A binder for this site had to reconcile different kinds of chemistry. The site combined β-strands rich in aromatic and aliphatic side chains with loops carrying both acidic and basic groups, and covering it risked burying polar atoms without partners. The target was an anaphase-promoting complex subunit 4-like WD40 domain-containing protein from Mesangiospermae, and the binder was a 67-residue miniprotein. All structures, and every gain, loss or neutral effect described here, were computed rather than measured.

Target sequence: MFFFSGGKCQVVELSGENINITYKHDGTHIAVGNKEDELTIVDVRKLKPVHKQKFPYEINEIAWNKTGDLFFITTGLGFVEVVNYPSLDVVCKLNAHTAGCYCIAMDPLDRYFAVGSADSLVSLWNVKELLCIKTFTKLEWPVRTVSFNHTGEFIAYASEDPFIDIANIQTGRSIHQIPCKAAMNSVEWNPKYNLLAYAGDDKNKYQADDGVFRIFGFEST

Starting binder sequence: MEIEFDSFDDFLRFLASFLMSSDDDEEQQWAFRMAFLALRSSFSSRRHRDGDREFLAELLEAILRRS

Computed backbone of the complex, before any changes:
């Protein structure tokens, strides 16, 4: 069960523990991954599943490209499965990392996508050619989350490292590091502003229910 | 600029304000996804597993409708 946008709270029956949720760019569909490696695609207007598939390997984050005719499945085996949508035909498997791929983000300009991995690297890929362009290397722990800002100029990525790294896509250089006391589980850039929402564990894991919840922001130029 | 929230409830109230005040579908999706991920990762417990959908719905509704 989860909420839909549009100012209404609605319920869809889904099986298992849902761990990942991703909107198609046009807002018409949602992809949901669960702990049992099941993908469910939900039609938002009909409020029901239109596709369900179980994978024989770990699946993690999923993303559509901007036009919605491709989607990408990160896997625990270190590859990214590229799939046509809505046909669901497999285009290819990208051997992106030597360890599991945990997270993926799409550039809002439809130029690139970024994949974060258990090997502590973030790889940047050209969407059209499906070729790796560069890597981001400031983290030393498995990468849990990655996000592009609304202009596609910056990437934020985080792990158990005591900071979120923000890098310029074109130069590949870190421009800022947000100090964090504990592991970050999620970072998400606002779709219109340079506002980064992030959430993670507290440094004092013995104090249950403590968390870190922050917004970081700056103005362009 | 950095905004720290004292509690998870305060963070959810901030996100809920975007859900209720924004006319833009992308900002609503952003706020909803952040609320989902924050509930999943930061306060996840075994006692909420079977009712996670209902728990998330009730919590966000309470925040959206109450102070």
């Amino acid at each position: 069960m989860f909420f839909f946008s549009g100012g209404k709270c609605q319920v869809v029956e889904l099986s298992g523990e849902n761990i990942n949720i991703t909107y198609k760019h046009d807002g018409t569909h949602i992809a949901v991954g669960n702990k049992e490696d099941e993908l469910t695609i939900v039609d938002v207007r009909k409020l029901k599943p239109v596709h369900k598939q179980k994978f024989p390997y770990e699946i993690n984050e999923i993303a559509w490209n901007k036009t919605g005719d491709l989607f990408f499945i990160t896997t625990g085996l270190g590859f990214v499965e590229v799939v046509n949508y809505p046909s669901l035909d497999v285009v290819c498997k990208l051997n992106a990392h030597t360890a599991g791929c945990y997270c993926i983000a799409m550039d809002p300009l439809d130029r690139y996508f970024a994949v974060g991995s258990a090997d502590s690297l973030v790889s940047l890929w050209n969407v059209k050619e499906l070729l790796c362009i560069k890597t981001f290397t400031k983290l030393e722990w498995p990468v849990r989350t990655v996000s592009f800002n609304h202009t596609g100029e910056f990437i934020a990525y985080a792990s158990e490292d005591p900071f979120i790294d923000i890098a310029n896509i074109q130069t590949g250089r870190s421009i800022h590091q947000i100090p964090c006391k504990a592991a970050m589980n999620s970072v998400e850039w606002n779709p219109k502003y340079n506002l980064l929402a992030y959430a993670g564990d507290d440094k004092n894991k013995y104090q249950a229910d403590d968390g870190v919840f922050r917004i970081f922001g700056f103005e362009s130029t | 600029m950095e905004i720290e929230f004292d509690s998870f409830d305060d963070f959810l109230r901030f996100l809920a304000s975007f859900l209720m005040s924004s006319d833009d579908d992308e900002e609503q999706q952003w706020a909803f996804r952040m609320a989902f991920l924050a509930l999943r990762s930061s306060f996840s417990s075994r006692r909420h597993r079977d009712g996670d959908r209902e728990f998330l719905a009730e919590l966000l509704e309470a925040i959206l409708r109450r102070s």

Replacements always refer to the binder. Each trial was built on, and compared with, the best design up to that point, called the reference.

## Trial 1

With E2I and D52T, the modelled interface improved, and the variant became the reference. The starting design had no reliable placement on the target. Now Ile2, in the binder's strand, lay against target Arg214 and Phe216, while Thr52 in helix 3 made no persistent contact. A β-branched, nonpolar residue plausibly suited this strand surface, although the replacements were not tested separately.

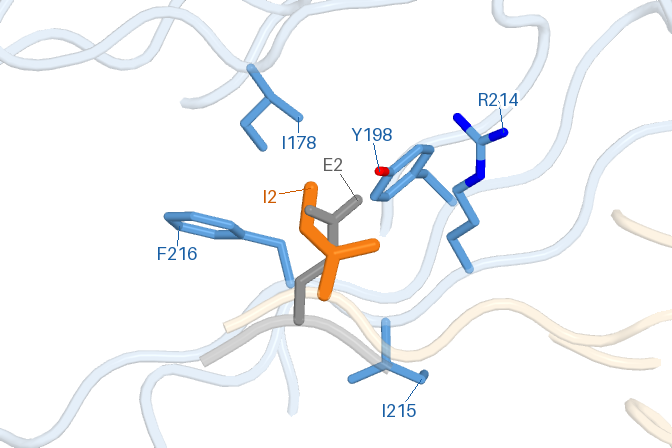
E2I near target Arg214, Ile215 and Phe216, with the old side chain gray, the new one orange and target residues blue. Here and below, any dashes link polar atoms that lie close in one sampled model; the text goes by what most predictions agree on, which may be fewer bonds.

## Trial 2

M1F left the ranking essentially unchanged and was not retained. Both residues formed a main-chain hydrogen bond with target Gly217, an interaction that needs no particular side chain. The phenyl ring added contact with target Leu195 and Gly217, to no evident benefit.

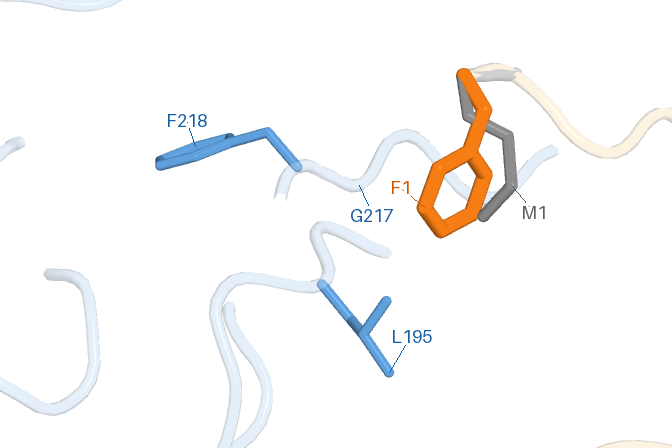
M1F beside target Leu195, Gly217 and Phe218.

## Trial 3

F8M, E26D, W30K and L60Q were predicted to destabilize the complex severely and were discarded. The variant could not be placed reliably. In the reference, binder Trp30 in helix 2 had hydrogen-bonded to the backbone of target Glu188 and Trp189 and nestled against Asn190, Pro191 and Ala197. Binder Phe8 had contacted target Phe213, binder Glu26 target His25 and Pro191, and binder Leu60 target Phe2 and Cys9. Losing the indole may have been costly, but its share was not isolated.

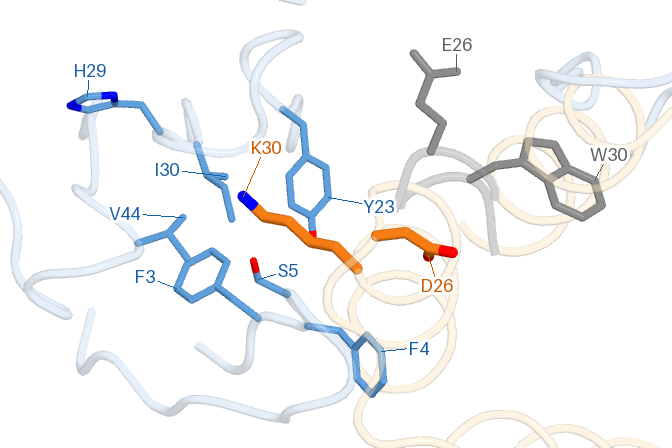
W30K and E26D laid onto the earlier design's pose, with target Phe3, Phe4, Tyr23 and His29.

## Trial 4

L64I ranked about level with the reference, which was kept. In helix 3, Leu64 had rested against target Lys8 and Cys9, whereas isoleucine only grazed target Phe4, suggesting that the original contacts contributed little.

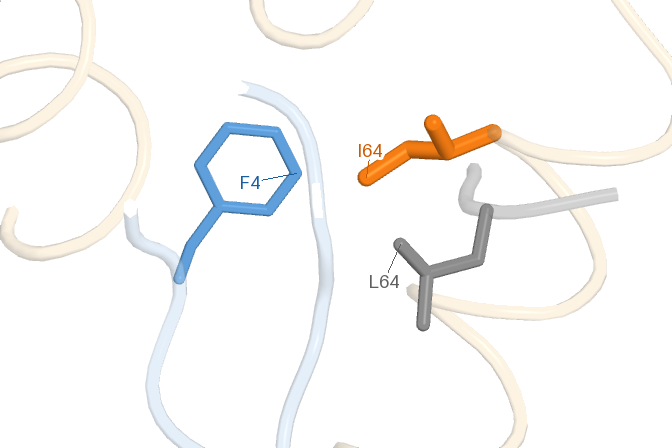
L64I near target Phe4, with the old binder laid onto the new pose.

## Trial 5

D25R was predicted to stabilize the complex and was carried forward. Asp25, in helix 2, had only brushed target Gly6. Arginine hydrogen-bonded to the backbone of target His25 and lay against target Asp26, so a long, cationic donor appeared to suit this acidic loop. The gain came despite lost contacts elsewhere, including binder hydrogen bonds from Glu26 to target His25 and from Ser41 to target Asn185.

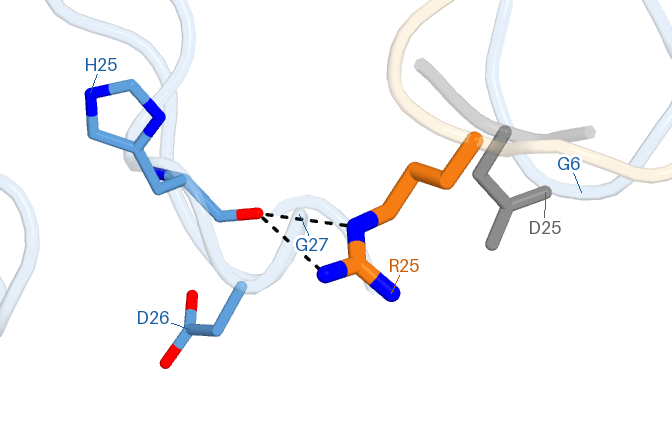
D25R with target Gly6, His25, Asp26 and Gly27.

## Trial 6

The combination E4D, S7T, E26D and R40T ranked lower and was dropped. Binder Asp4 preserved the salt bridge to target Arg214, and positions 7 and 26 kept their contacts. The clearest local change was in helix 2, where Arg40 had hydrogen-bonded to target Asn20 and the Ile19 backbone, but the shorter threonine scarcely reached the surface. This may have contributed, as may the loss of contact between binder Phe32 and target Phe2 and Phe3.

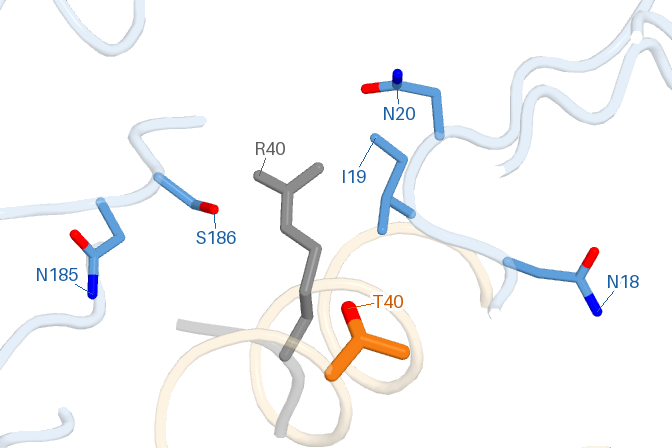
R40T with target Asn18, Ile19 and Asn20.

## Trial 7

After H48W and E61W, the modelled interface deteriorated, and the reference stood. Binder His48, in a loop, had skimmed target Ala208, while binder Glu61 had no lasting partner. Neither tryptophan engaged the target. Other contacts vanished, including that of binder Leu19 with target Phe4, but the local contacts did not explain why.

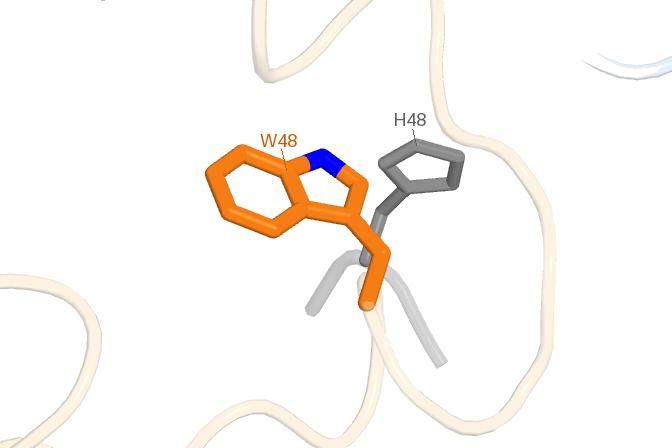
H48W, with the old binder laid onto the new pose and no target residue close enough to be drawn.

## Trial 8

R25E was predicted to destabilize the complex, so arginine stayed. Glutamate gave up the hydrogen bond to the target His25 backbone and the contact with target Asp26, making only glancing contact with target Ser5 and Gly27. Both acidic residues had now fared worse than arginine, consistent with a preference for a positively charged donor here.

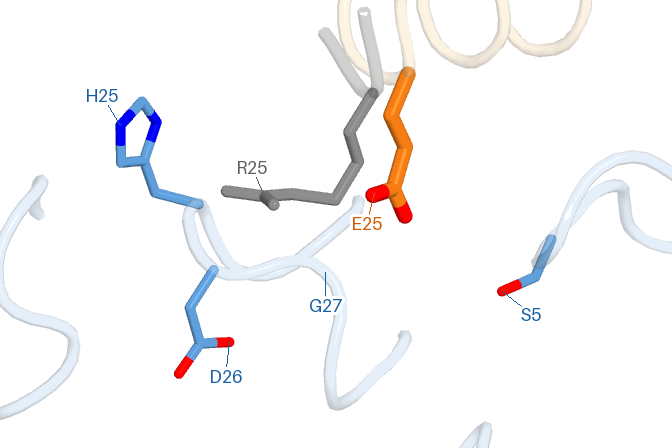
R25E with target Ser5, His25, Asp26 and Gly27.

## Trial 9

S45R ranked lower and was set aside. Ser45, in helix 2, had sat against target Ala208. Arginine instead met target Asp201 without forming a salt bridge, while binder Leu19 and Phe32 lost contacts within the target's Phe2–Phe4 segment. The larger side chain may have shifted the binder's seating.

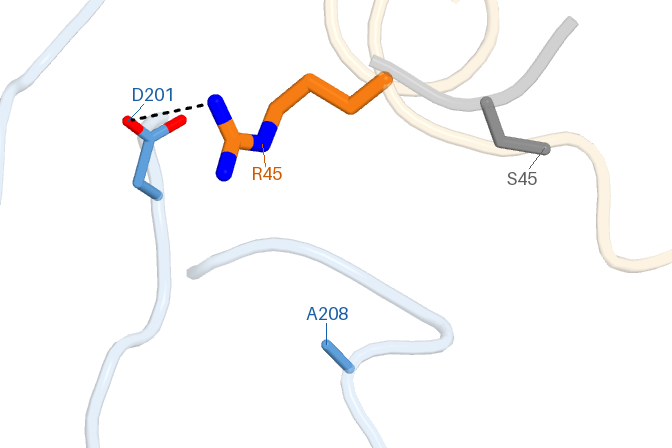
S45R with target Asp201 and Ala208.

## Trial 10

With F11I, S45I, R49T and E61R, the modelled interface deteriorated sharply, and none was kept. No dependable binding geometry remained. Binder Phe11, in helix 1, had covered target Phe213 and Ile215, and binder Arg49 had formed a salt bridge with target Glu17. Binder Ser45 had touched target Ala208, and position 61 had been unengaged. Lost aromatic packing and lost charge pairing were both possible causes.

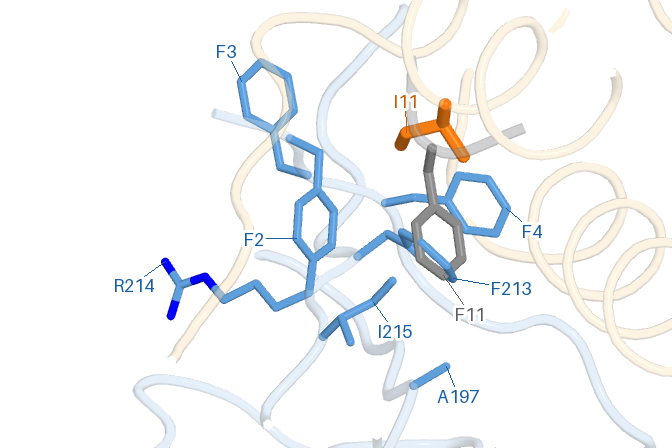
F11I with target Phe213, Arg214 and Ile215.

## Trial 11

The pair F32W and A57L ranked far lower and was rejected. Its position on the target was uncertain. Binder Phe32, in helix 2, had fitted among target Phe2, Phe3, Phe4 and Tyr23, and binder Ala57 had also touched target Phe2. Enlarging both residues may have crowded this aromatic cluster.

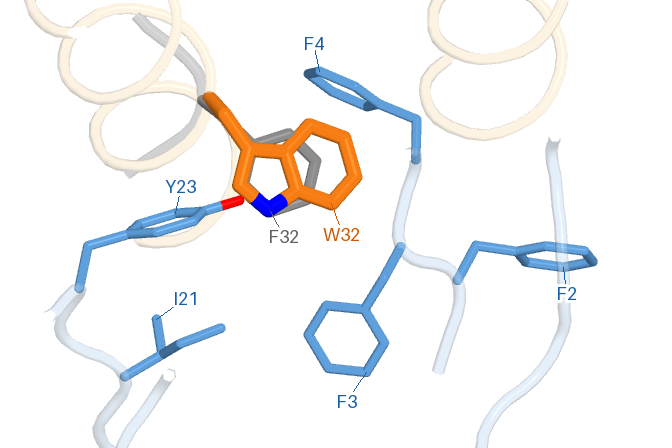
F32W among target Phe2, Phe3, Phe4, Ile21 and Tyr23.

## Trial 12

E27Q, S42L, F43E and L64A together ranked higher and became the reference. In helix 2, Gln27 exchanged a salt bridge with target Lys192 for a hydrogen bond to target Asn190, still touching Pro191. Binder Leu42 settled against target Phe213, which serine had only brushed, a reasonable nonpolar match. Binder Glu43 and Ala64 had no consistent partners, and binder Ser41 regained its hydrogen bond to target Asn185. No single replacement could be credited.

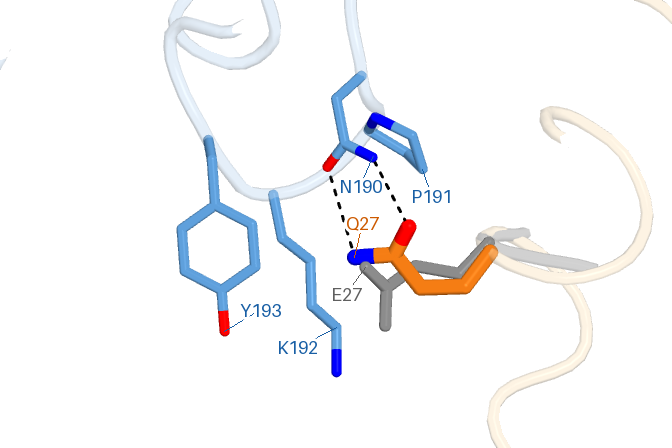
E27Q with target Asn190, Pro191 and Lys192.

## Trial 13

E26Q, M34N, L37H and R49M were predicted to destabilize the complex and were not adopted. In helix 2, Met34 had spanned target Glu188, Ala197 and Tyr198, whereas asparagine reached only Ala197. Binder His37 kept contact with target Ser186 but not Glu188. Binder Gln26 lost the hydrogen bond to target His25, and binder Met49 lost arginine's bonds, by then to target Ala208 and Asp209. Both packing and polar losses plausibly mattered.

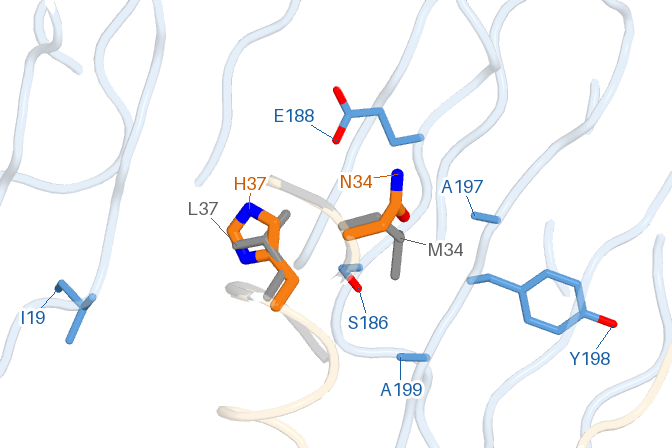
M34N and L37H with target Ser186, Glu188, Ala197 and Tyr198.

## Trial 14

The replacement A57E improved the modelled interface and was retained. Like alanine, glutamate in helix 3 touched target Phe2, so local contacts did not explain the gain. The effect may have been indirect, since binder Phe32, Ser41 and Leu42 acquired contacts with target Ile21, Ala199 and Asp210, respectively, although some others were lost.

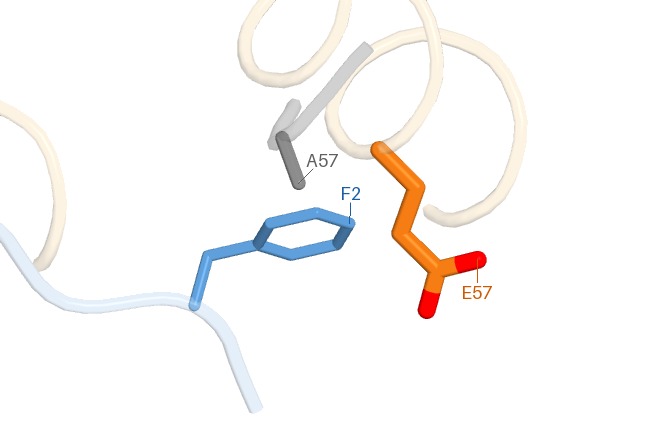
A57E near target Phe2, with the old binder laid onto the new pose.

## Trial 15

S41T caused the modelled interface to deteriorate, and serine was kept. In helix 2, Ser41 had hydrogen-bonded to target Asn185 and the Gly200 backbone. Threonine touched target Ala199 and Gly200 but made neither bond, and binder Ser45 lost its hydrogen bond to target Asp201. The added methyl group probably hindered hydroxyl placement in a confined site.

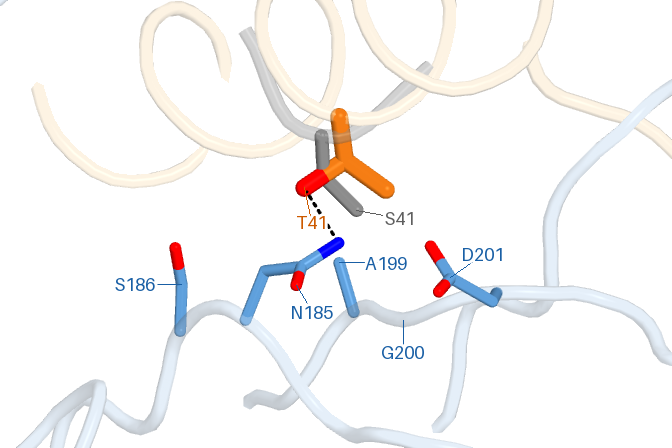
S41T with target Asn185, Ala199, Gly200 and Asp201.

## Trial 16

I3L with F5I ranked much lower, leaving the reference in place. In the binder's strand, Leu3 preserved main-chain pairing with target Ile215 and added packing there. Phe5 had paired with the target Phe213 backbone and covered Phe213 and Ile215, whereas Ile5 lacked that bond and made only marginal contact. This pointed to position 5, though it was not tested alone.

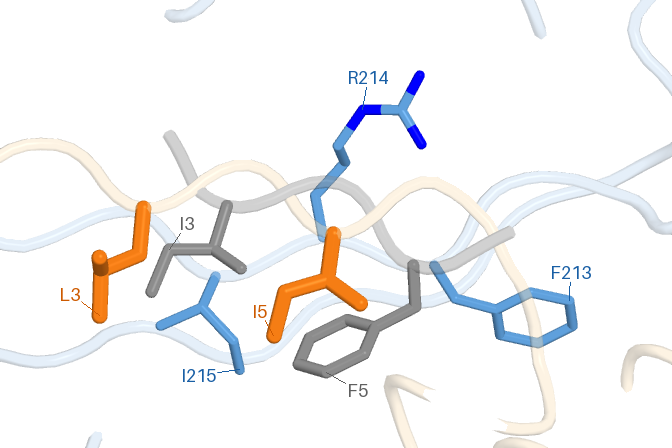
F5I and I3L along target Phe213, Arg214 and Ile215.

## Trial 17

L19A and R33D were predicted to destabilize the complex markedly and were abandoned. In helix 1, Ala19 lost leucine's contact with target Phe4. In helix 2, Arg33 had formed salt bridges with target Glu61 and Glu188 and hydrogen-bonded to the Ile21 backbone. Aspartate instead brought a negative charge close to target Glu188. Repulsion probably contributed, and a new salt bridge from binder Arg40 to target Glu61 did not rescue the pair.

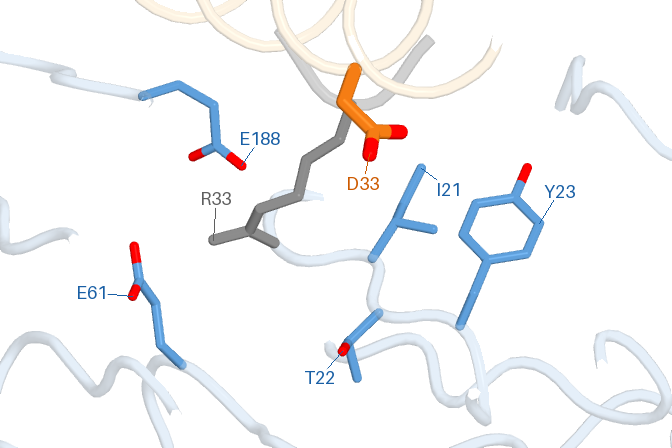
R33D with target Ile21, Glu61 and Glu188.

## Trial 18

Under M1S, S7E, L19K and S45N, the modelled interface deteriorated greatly, and the reference was unchanged. Binder Ser1 still paired with target Gly217, but Glu7, Lys19 and Asn45 had no stable contacts. Leucine's packing against target Phe4 disappeared, as did the hydrogen bonds that binder Ser45 had by then formed with target Asp201 and Asp209. Their separate contributions were unresolved.

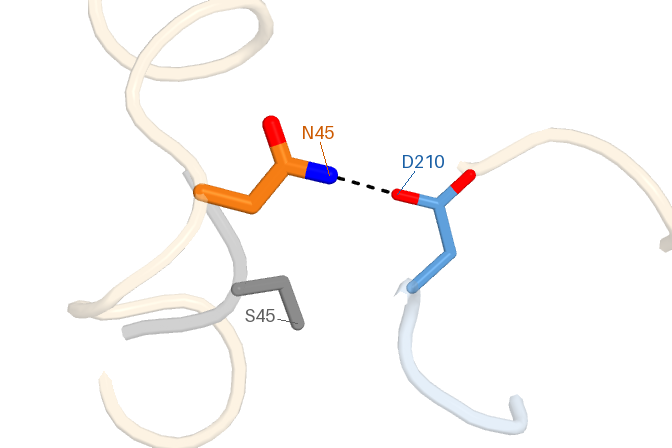
S45N near target Asp210, with the old binder laid onto the new pose.

## Final design and site preferences

The best design came from trial 14 and carried E2I, D25R, E27Q, S42L, F43E, D52T, A57E and L64A. It ranked far higher than the start and had a confidently predicted interface.

Final binder sequence: MIIEFDSFDDFLRFLASFLMSSDDREQQQWAFRMAFLALRSLESSRRHRDGTREFLEELLEAIARRS

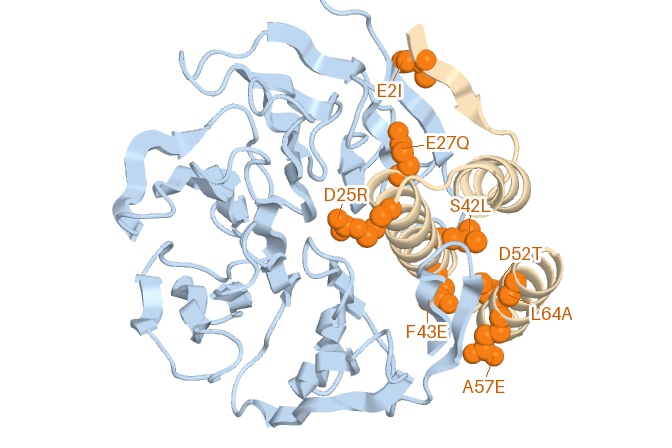
The final complex, with the target pale blue, the binder pale orange and side chains differing from the start as orange spheres.

The predictions favored a binder strand paired with target Phe213, Ile215 and Gly217, with nonpolar Ile2 against target Arg214 and Phe216. Binder Phe5, Phe8, Phe11 and Leu42 covered target Phe213, while binder Leu19 and Phe32 engaged the aromatic patch around target Phe4. Binder Trp30, Met34 and Leu37 supplied bulky packing between target Ser186 and Tyr198. Much of this evidence came from combined replacements.

Among polar binder residues, the models favored Arg25 beside target Asp26, Arg33 between target Glu61 and Glu188, Arg40 reaching target Asn20, and small serines at 41 and 45. Glutamate at binder position 57 also helped, for unclear reasons. The predictions argued against acidic residues at 25 or 33, extra bulk at 41 or 45, resizing the buried aromatics, and adding tryptophans with no target surface to meet.